The target was a cytoplasmic protein from a bacterium of the Terrabacteria group, possibly a single domain of it.

Target sequence: MPDDVREAHAHCGLNRGELTQSSVCGCFHCCSIFGPTQIRDWIDPAPEMAKATGTQGRTARCPRCGIDSVIGDRSGYPITPDFLAKMRTYWF

The binder was a nanobody, numbered here sequentially along its chain.

Starting sequence: EVQLVESGGGLVQAGGSLRLSCAASGSISSNNEMGWYRQAPGKQRVVVASIDSGGEPRYSNSVKGRFTISRDNAKNTVYLQMNSLKPEDTAVYYCWLWRGLGRTYWGQGTQVTVSS

The predicted pose of the binder on its target:
């Protein structure tokens, strides 16, 4: 359903809390599936602001491809190759 | 696609106030961050303030205590209330929106001029 794929995008930004509570995560750019502890890069849209305020980045970058297109199973959407590929087609 | 339209700029005397608005339209996810950068003549853009979709604001040190950022999620609009304006605040103010996927969207900019 295009609405599921469209709506799941809301979970790829500002998602540190949701991803750290997830059991499995996936990237819908490269379609890799991984555990949340494999996420090493967390970004902020205003990195100068994050540095000045001491805040952590709140959005994951995929540990394989580096794109901020990561969702977790806590989102309620399936973290499967098929669903990630459908998201890839719609968003990329 | 996302479009951003700024308004509210103008000429004001030092110590005065202005309120900037930026309305976003198009393909906007519920998880986003909006904010303001400014660019003074001959200088690079610098961050001013940001606010996430949950309403959490952040400010650069140069404007903290003088500027207030807020948003209306129903209208996808962000506001910047600028008080105690100084000539150093003179710049083009750019609205931006970030919704991930390697993209940040920018408005056309609105001029703010603070005379002494």
């Amino acid at each position: 359903m295009p609405d599921d794929v469209r709506e799941a995008h809301a979970h790829c930004g500002l998602n540190r809390g949701e991803l750290t509570q997830s059991s499995v995560c996936g990237c819908f750019h490269c379609c890799s599936i991984f555990g949340p502890t494999q996420i090493r890069d967390w970004i902020d849209p205003a990195p100068e602001m994050a540095k000045a305020t001491g805040t952590q980045g709140r959005t994951a970058r995929c540990p394989r491809c580096g794109i901020d297109s990561v969702i977790g199973d806590r989102s309620g959407y399936p973290i499967t190759p098929d669903f990630l590929a459908k998201m890839r087609t719609y968003w990329f | 696609e996302v479009q951003l339209v700024e308004s509210g700029g103008g000429l004001v005397q030092a110590g005065g106030s202005l309120r900037l608005s930026c309305a976003a339209s198009g393909s906007i996810s519920s998880n986003n961050e909006m904010g303001w950068y400014r660019q003074a003549p001959g200088k690079q853009r610098v961050v001013v303030a940001s606010i996430d979709s949950g309403g959490e604001p952040r400010y650069s040190n140069s404007v903290k205590g003088r500027f207030t950022i807020s948003r209306d999620n129903a209208k996808n609009t962000v506001y910047l209330q600028m008080n105690s304006l100084k000539p150093e605040d003179t710049a083009v103010y750019y609205c931006w929106l970030w919704r991930g996927l390697g993209r940040t969207y920018w408005g056309q900019g609105t001029q703010v001029t603070v005379s002494s």

The site on the target combined helical residues, including H9, A10, M49 and W91, with loop residues such as G13, F28, D44, P45, R58 and D68. Both partners had an arginine at position 58, so we will keep those two apart. Every structure, and every verdict on binding, was computed rather than measured.

## Step 1: Position 33

E33→R, in CDR1, was predicted to disfavor binding. The glutamate had formed a salt bridge with target R58 and rested against target P45, while the variant had no reliable pose. Reversing the charge probably turned that attraction into repulsion.

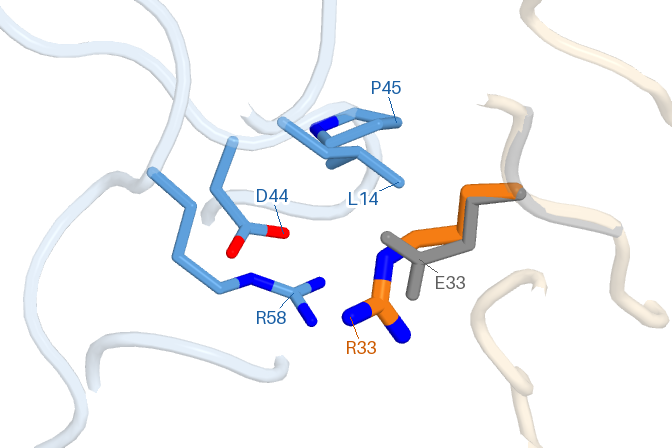
E33→R overlaid on the earlier pose near target D44, P45 and R58, with the old side chain gray, the new one orange and target residues blue. The close-ups each come from a single predicted structure, whose polar contacts are dashed; only those that persist from model to model count as bonds in the text.

## Step 2: Position 99

Versus the best design so far, R99→E in CDR3 was predicted to bind better, and it was kept. The arginine had only grazed target H9 and W91, and the glutamate grazed just H9. Nearby, binder R103 settled against target W91, while binder G102 lost a backbone hydrogen bond to target D68. These contacts did not clearly explain the gain.

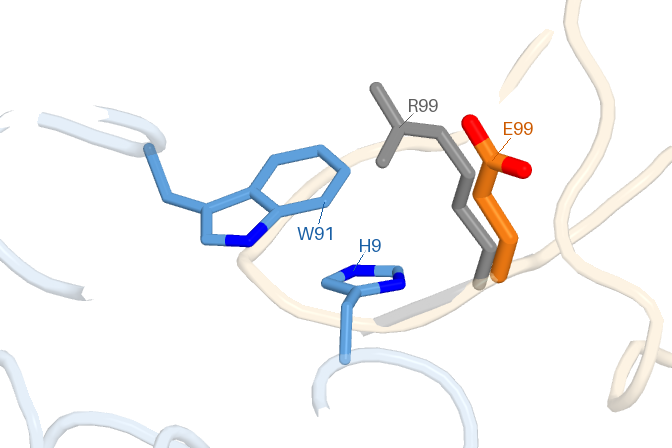
R99→E beside target H9 and W91.

## Step 3: Position 100

With G100→P, also in CDR3, the modelled interaction gained strength, and this edit was carried forward too. Glycine had merely brushed target D68, whereas proline packed against target H9, A10 and G13. That packing, perhaps with a stiffer loop, apparently outweighed the contacts lost by binder W98, L101 and R103 with target T59, D68 and W91, respectively.

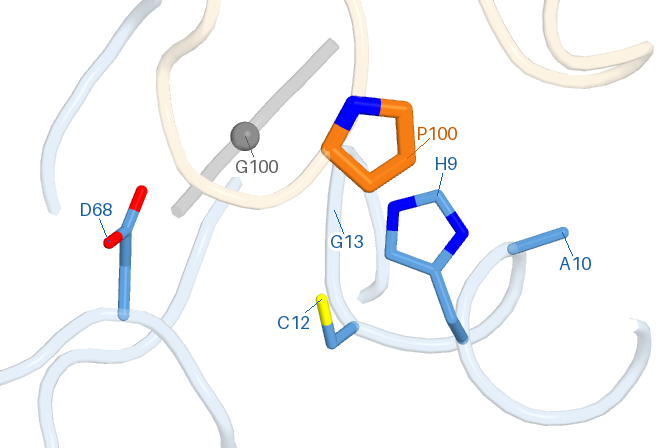
G100→P with target H9, A10, G13 and D68.

## Step 4: Position 30

Once S30→T was introduced in CDR1, the expected binding was neither tighter nor weaker. Serine had just skimmed target A10, and threonine made no lasting contact, suggesting a peripheral position. The serine stayed.

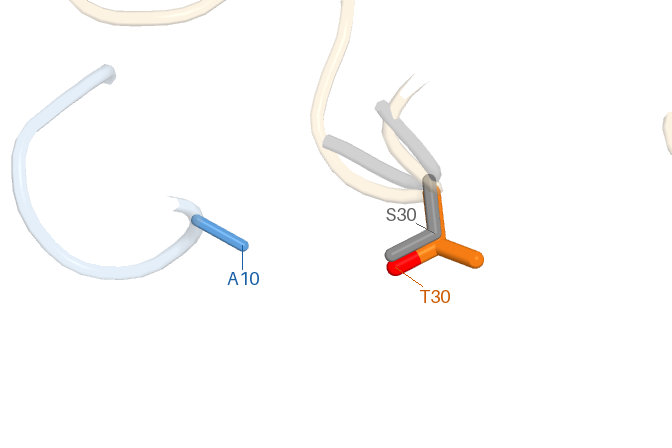
S30→T near target A10.

## Step 5: Position 58

The prediction for R58→L, in the binder's CDR2, was severely compromised binding. This arginine had formed a salt bridge with target D44 and lain against target M49, despite the like charge of target R58 nearby. The variant could not be placed with confidence. Leucine could in principle pack against methionine, so the lost salt bridge was the likelier cause.

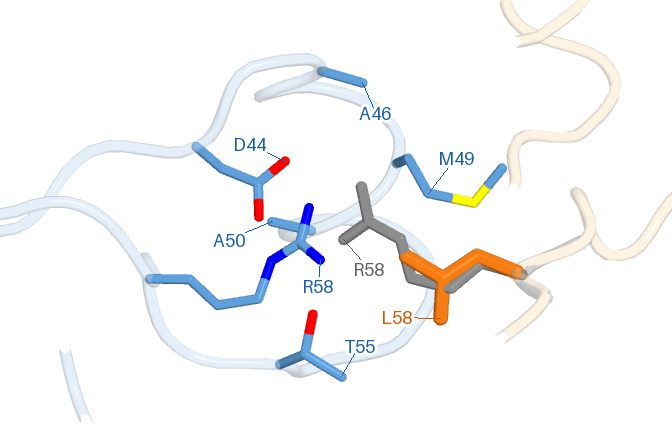
Binder R58→L overlaid on the earlier pose near target D44, M49 and R58.

## Step 6: Positions 31, 33 and 100

N31→Y/E33→Q/P100→H was predicted to strongly disfavor binding, and its pose was uncertain. Binder N31 had hydrogen-bonded to the backbone of target A10 and G13, beside the proline's packing site. Two bulky rings may have crowded that patch, while glutamine removed the charge paired with target R58. No single edit could be blamed.

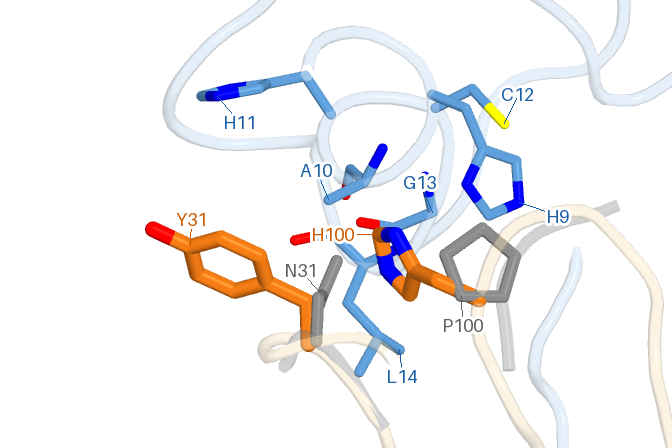
P100→H and N31→Y overlaid on the earlier pose near target H9, A10 and G13.

## Step 7: Positions 31, 33 and 98

Against the best design so far, N31→F/E33→I/W98→I was expected to bind far worse. No dependable pose emerged. The hydrophobic replacements at 31 and 33 could supply neither side-chain hydrogen bonds nor a salt bridge. In CDR3, isoleucine also offered less surface than the tryptophan that had covered target G13, L14 and P45.

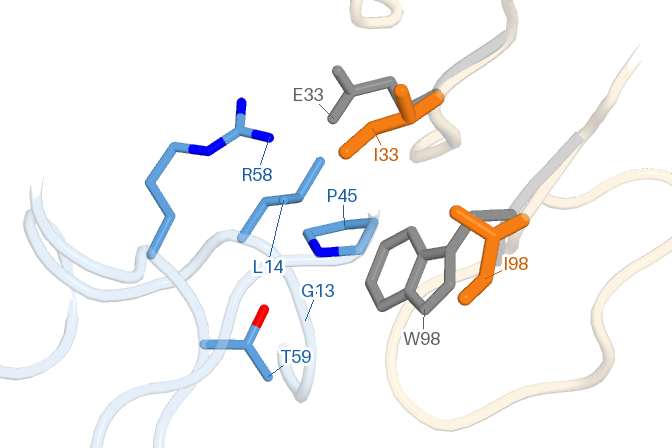
W98→I and E33→I overlaid on the earlier pose near target G13, L14, P45 and R58.

## Step 8: Positions 29, 50 and 58

The S29→T/S50→G/R58→W variant lost a great deal of predicted strength. Both serines had been marginal contacts. Tryptophan packed against target A46, M49 and T53, but the salt bridge to target D44 disappeared. So did binder D52's bridge to target R58 and framework V47's packing against target E48 and M49. The new hydrophobic contact seemed a poor exchange for these.

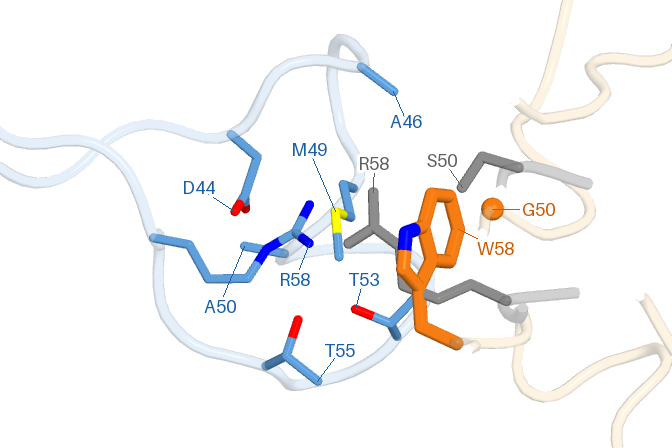
Binder R58→W and S50→G with target D44, A46, M49 and T53.

## Step 9: Positions 50, 58 and 102

With S50→T/R58→F/G102→S in place, the nanobody became a much weaker binder in the model, with no trustworthy pose. Binder S50 and G102 had made only glancing contact with target M49 and D68. Losing the arginine's bridge to target D44 was again a plausible cause, though not isolated here.

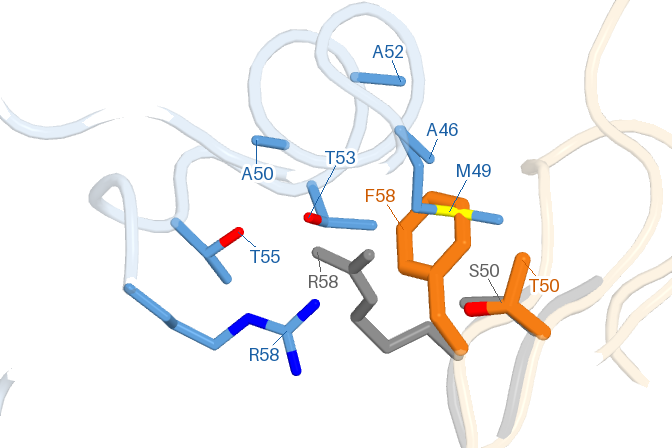
Binder R58→F and S50→T overlaid on the earlier pose near target A46, M49 and T53.

## Step 10: Position 100

P100→T was expected to compromise binding. Threonine hydrogen-bonded to target H9 and packed against target C12, but gave up the proline's packing on H9, A10 and G13. A polar contact seemingly could not make up for the ring's fit and rigidity.

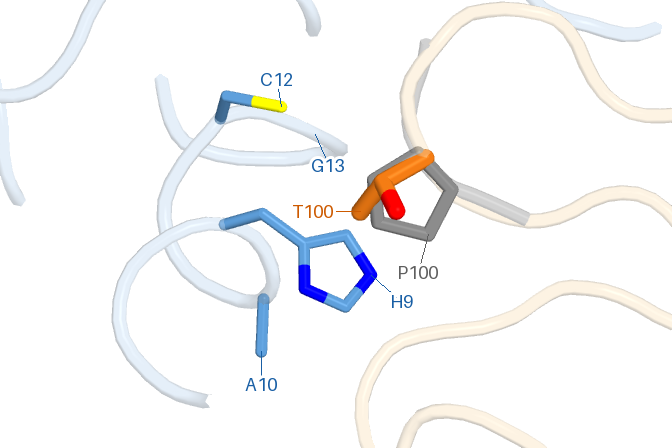
P100→T with target H9, A10, C12 and G13.

## Step 11: Positions 32, 102 and 104

N32→Y/G102→S/T104→E was predicted to favor binding, and all three edits joined the best design so far. In CDR3, S102 hydrogen-bonded to target D68, which glycine had hardly reached, and E104 came lightly against target P45. In CDR1, Y32 made no persistent contact, while elsewhere binder W96 lost its packing on target A46. The new hydrogen bond was an appealing explanation, but the credit belonged to the trio.

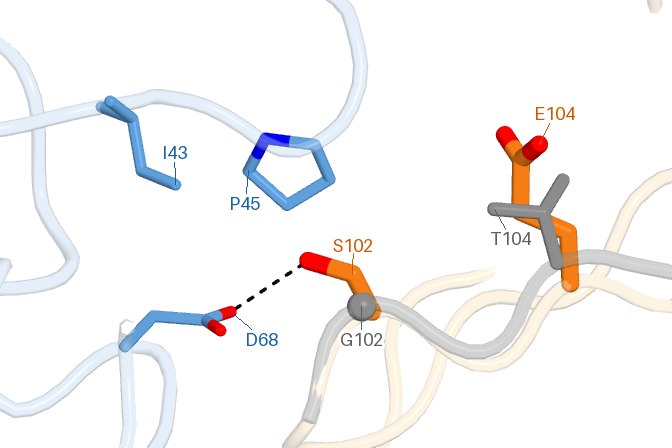
G102→S and T104→E with target I43, P45 and D68.

## Step 12: Position 100

Compared with that updated design, P100→Q was computed to bind far worse. Proline had been packing against target H9, A10, C12 and G13, with a backbone hydrogen bond to H9. Glutamine bonded to the backbone of A10 instead and lost G13. Binder N31 and L101 also stopped packing against target A10 and W91, respectively, suggesting that the longer, flexible side chain unsettled its neighbors.

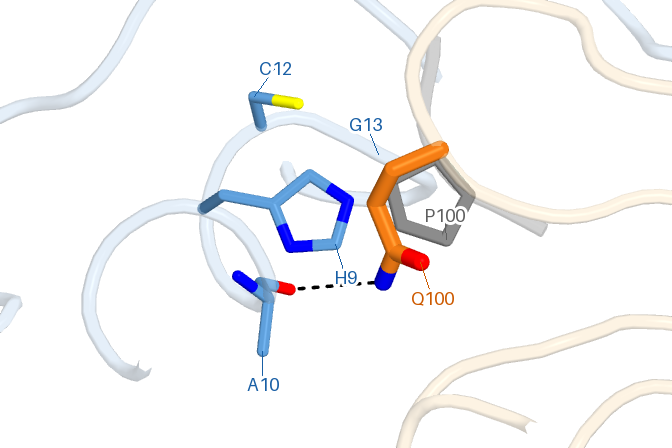
P100→Q with target H9, A10, C12 and G13.

## Step 13: Positions 99, 100 and 104

The modelled interaction of E99→Q/P100→G/E104→S lost strength. Positions 99 and 104 made little or no contact either way. Glycine only brushed the target, and binder N31 lost its packing on target A10 and its hydrogen bond to G13. Contacts returned at target T55, T59 and D68, apparently without compensating. This largely mirrored step 3, pointing to the missing proline, although two negative charges went with it.

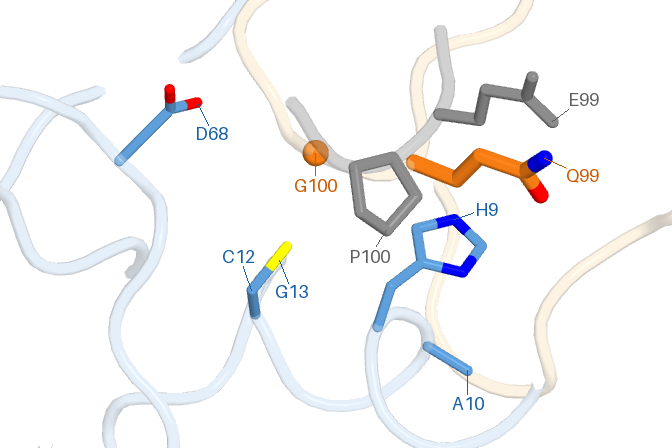
P100→G and E99→Q with target H9, A10, G13 and D68.

## Step 14: Positions 33, 52 and 101

Once E33→N/D52→T/L101→I was introduced, predicted binding became far weaker, and the pose was unreliable. Both acidic partners of target R58 were gone. Binder L101 had nestled among target H9, C12, F28, S69, W91 and F92, where isoleucine's different branching might fit poorly. The two effects could not be separated.

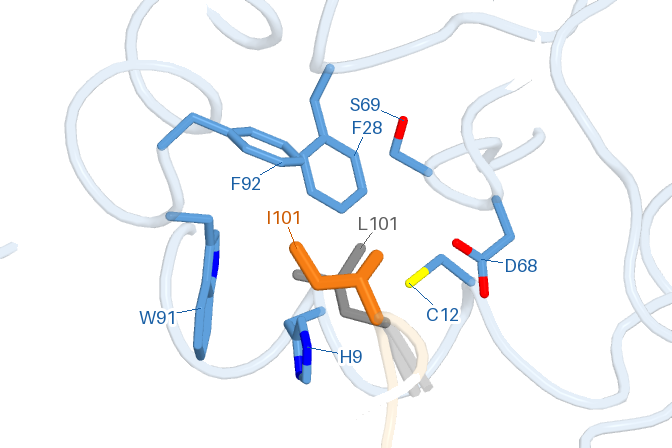
L101→I among target H9, C12, F28, W91 and F92.

## Step 15: Position 98

W98→V alone was expected to compromise binding badly, leaving no convincing pose. Valine was probably too small to span target G13, L14 and P45 as the broad indole ring had, consistent with the isoleucine variant in step 7.

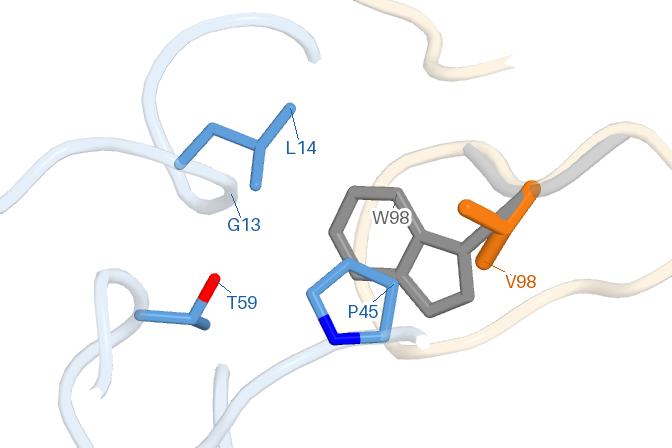
W98→V overlaid on the earlier pose near target G13, L14 and P45.

## Step 16: Positions 50, 58 and 101

S50→I/R58→E/L101→K was predicted to disfavor binding heavily, again without a settled pose. On the earlier geometry, glutamate would face the like charge of target D44, and lysine would bring a charge into the leucine's largely aromatic pocket. Either could have been costly, and the part played by isoleucine near target M49 remained unclear.

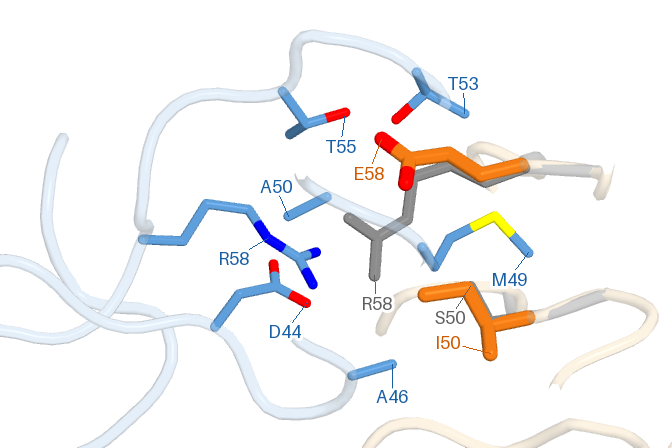
Binder R58→E and S50→I overlaid on the earlier pose near target D44, M49 and R58.

## What the target asked of a binder

The best design overall came from step 11 and carried N32→Y/R99→E/G100→P/G102→S/T104→E. It was predicted to bind far better than the start, with a confidently modelled interface.

Final sequence: EVQLVESGGGLVQAGGSLRLSCAASGSISSNYEMGWYRQAPGKQRVVVASIDSGGEPRYSNSVKGRFTISRDNAKNTVYLQMNSLKPEDTAVYYCWLWEPLSREYWGQGTQVTVSS

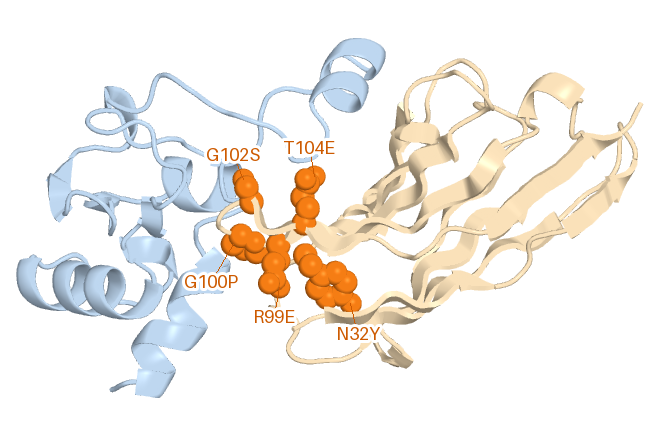
The final complex, with the target pale blue, the binder pale orange and the side chains changed from the start shown as orange spheres.

The predictions favored complementary charges: arginine at binder position 58 for target D44, and acidic residues at 33 and 52 for target R58. In CDR3, they favored a broad tryptophan at 98 over target G13, L14 and P45, and a compact, rigid proline at 100 against the target's H9 to G13 stretch.

Support was less direct for binder N31 bonding to the target backbone, L101 filling the aromatic pocket, D52 in its salt bridge and S102 bonding to target D68, because these changed only alongside other edits. Glutamate was preferred to arginine at 99, for no clear structural reason.

The changes to avoid, by these predictions, were reversing or removing the paired charges, shrinking W98, and trading P100 for a flexible or polar residue, even one that made a hydrogen bond of its own.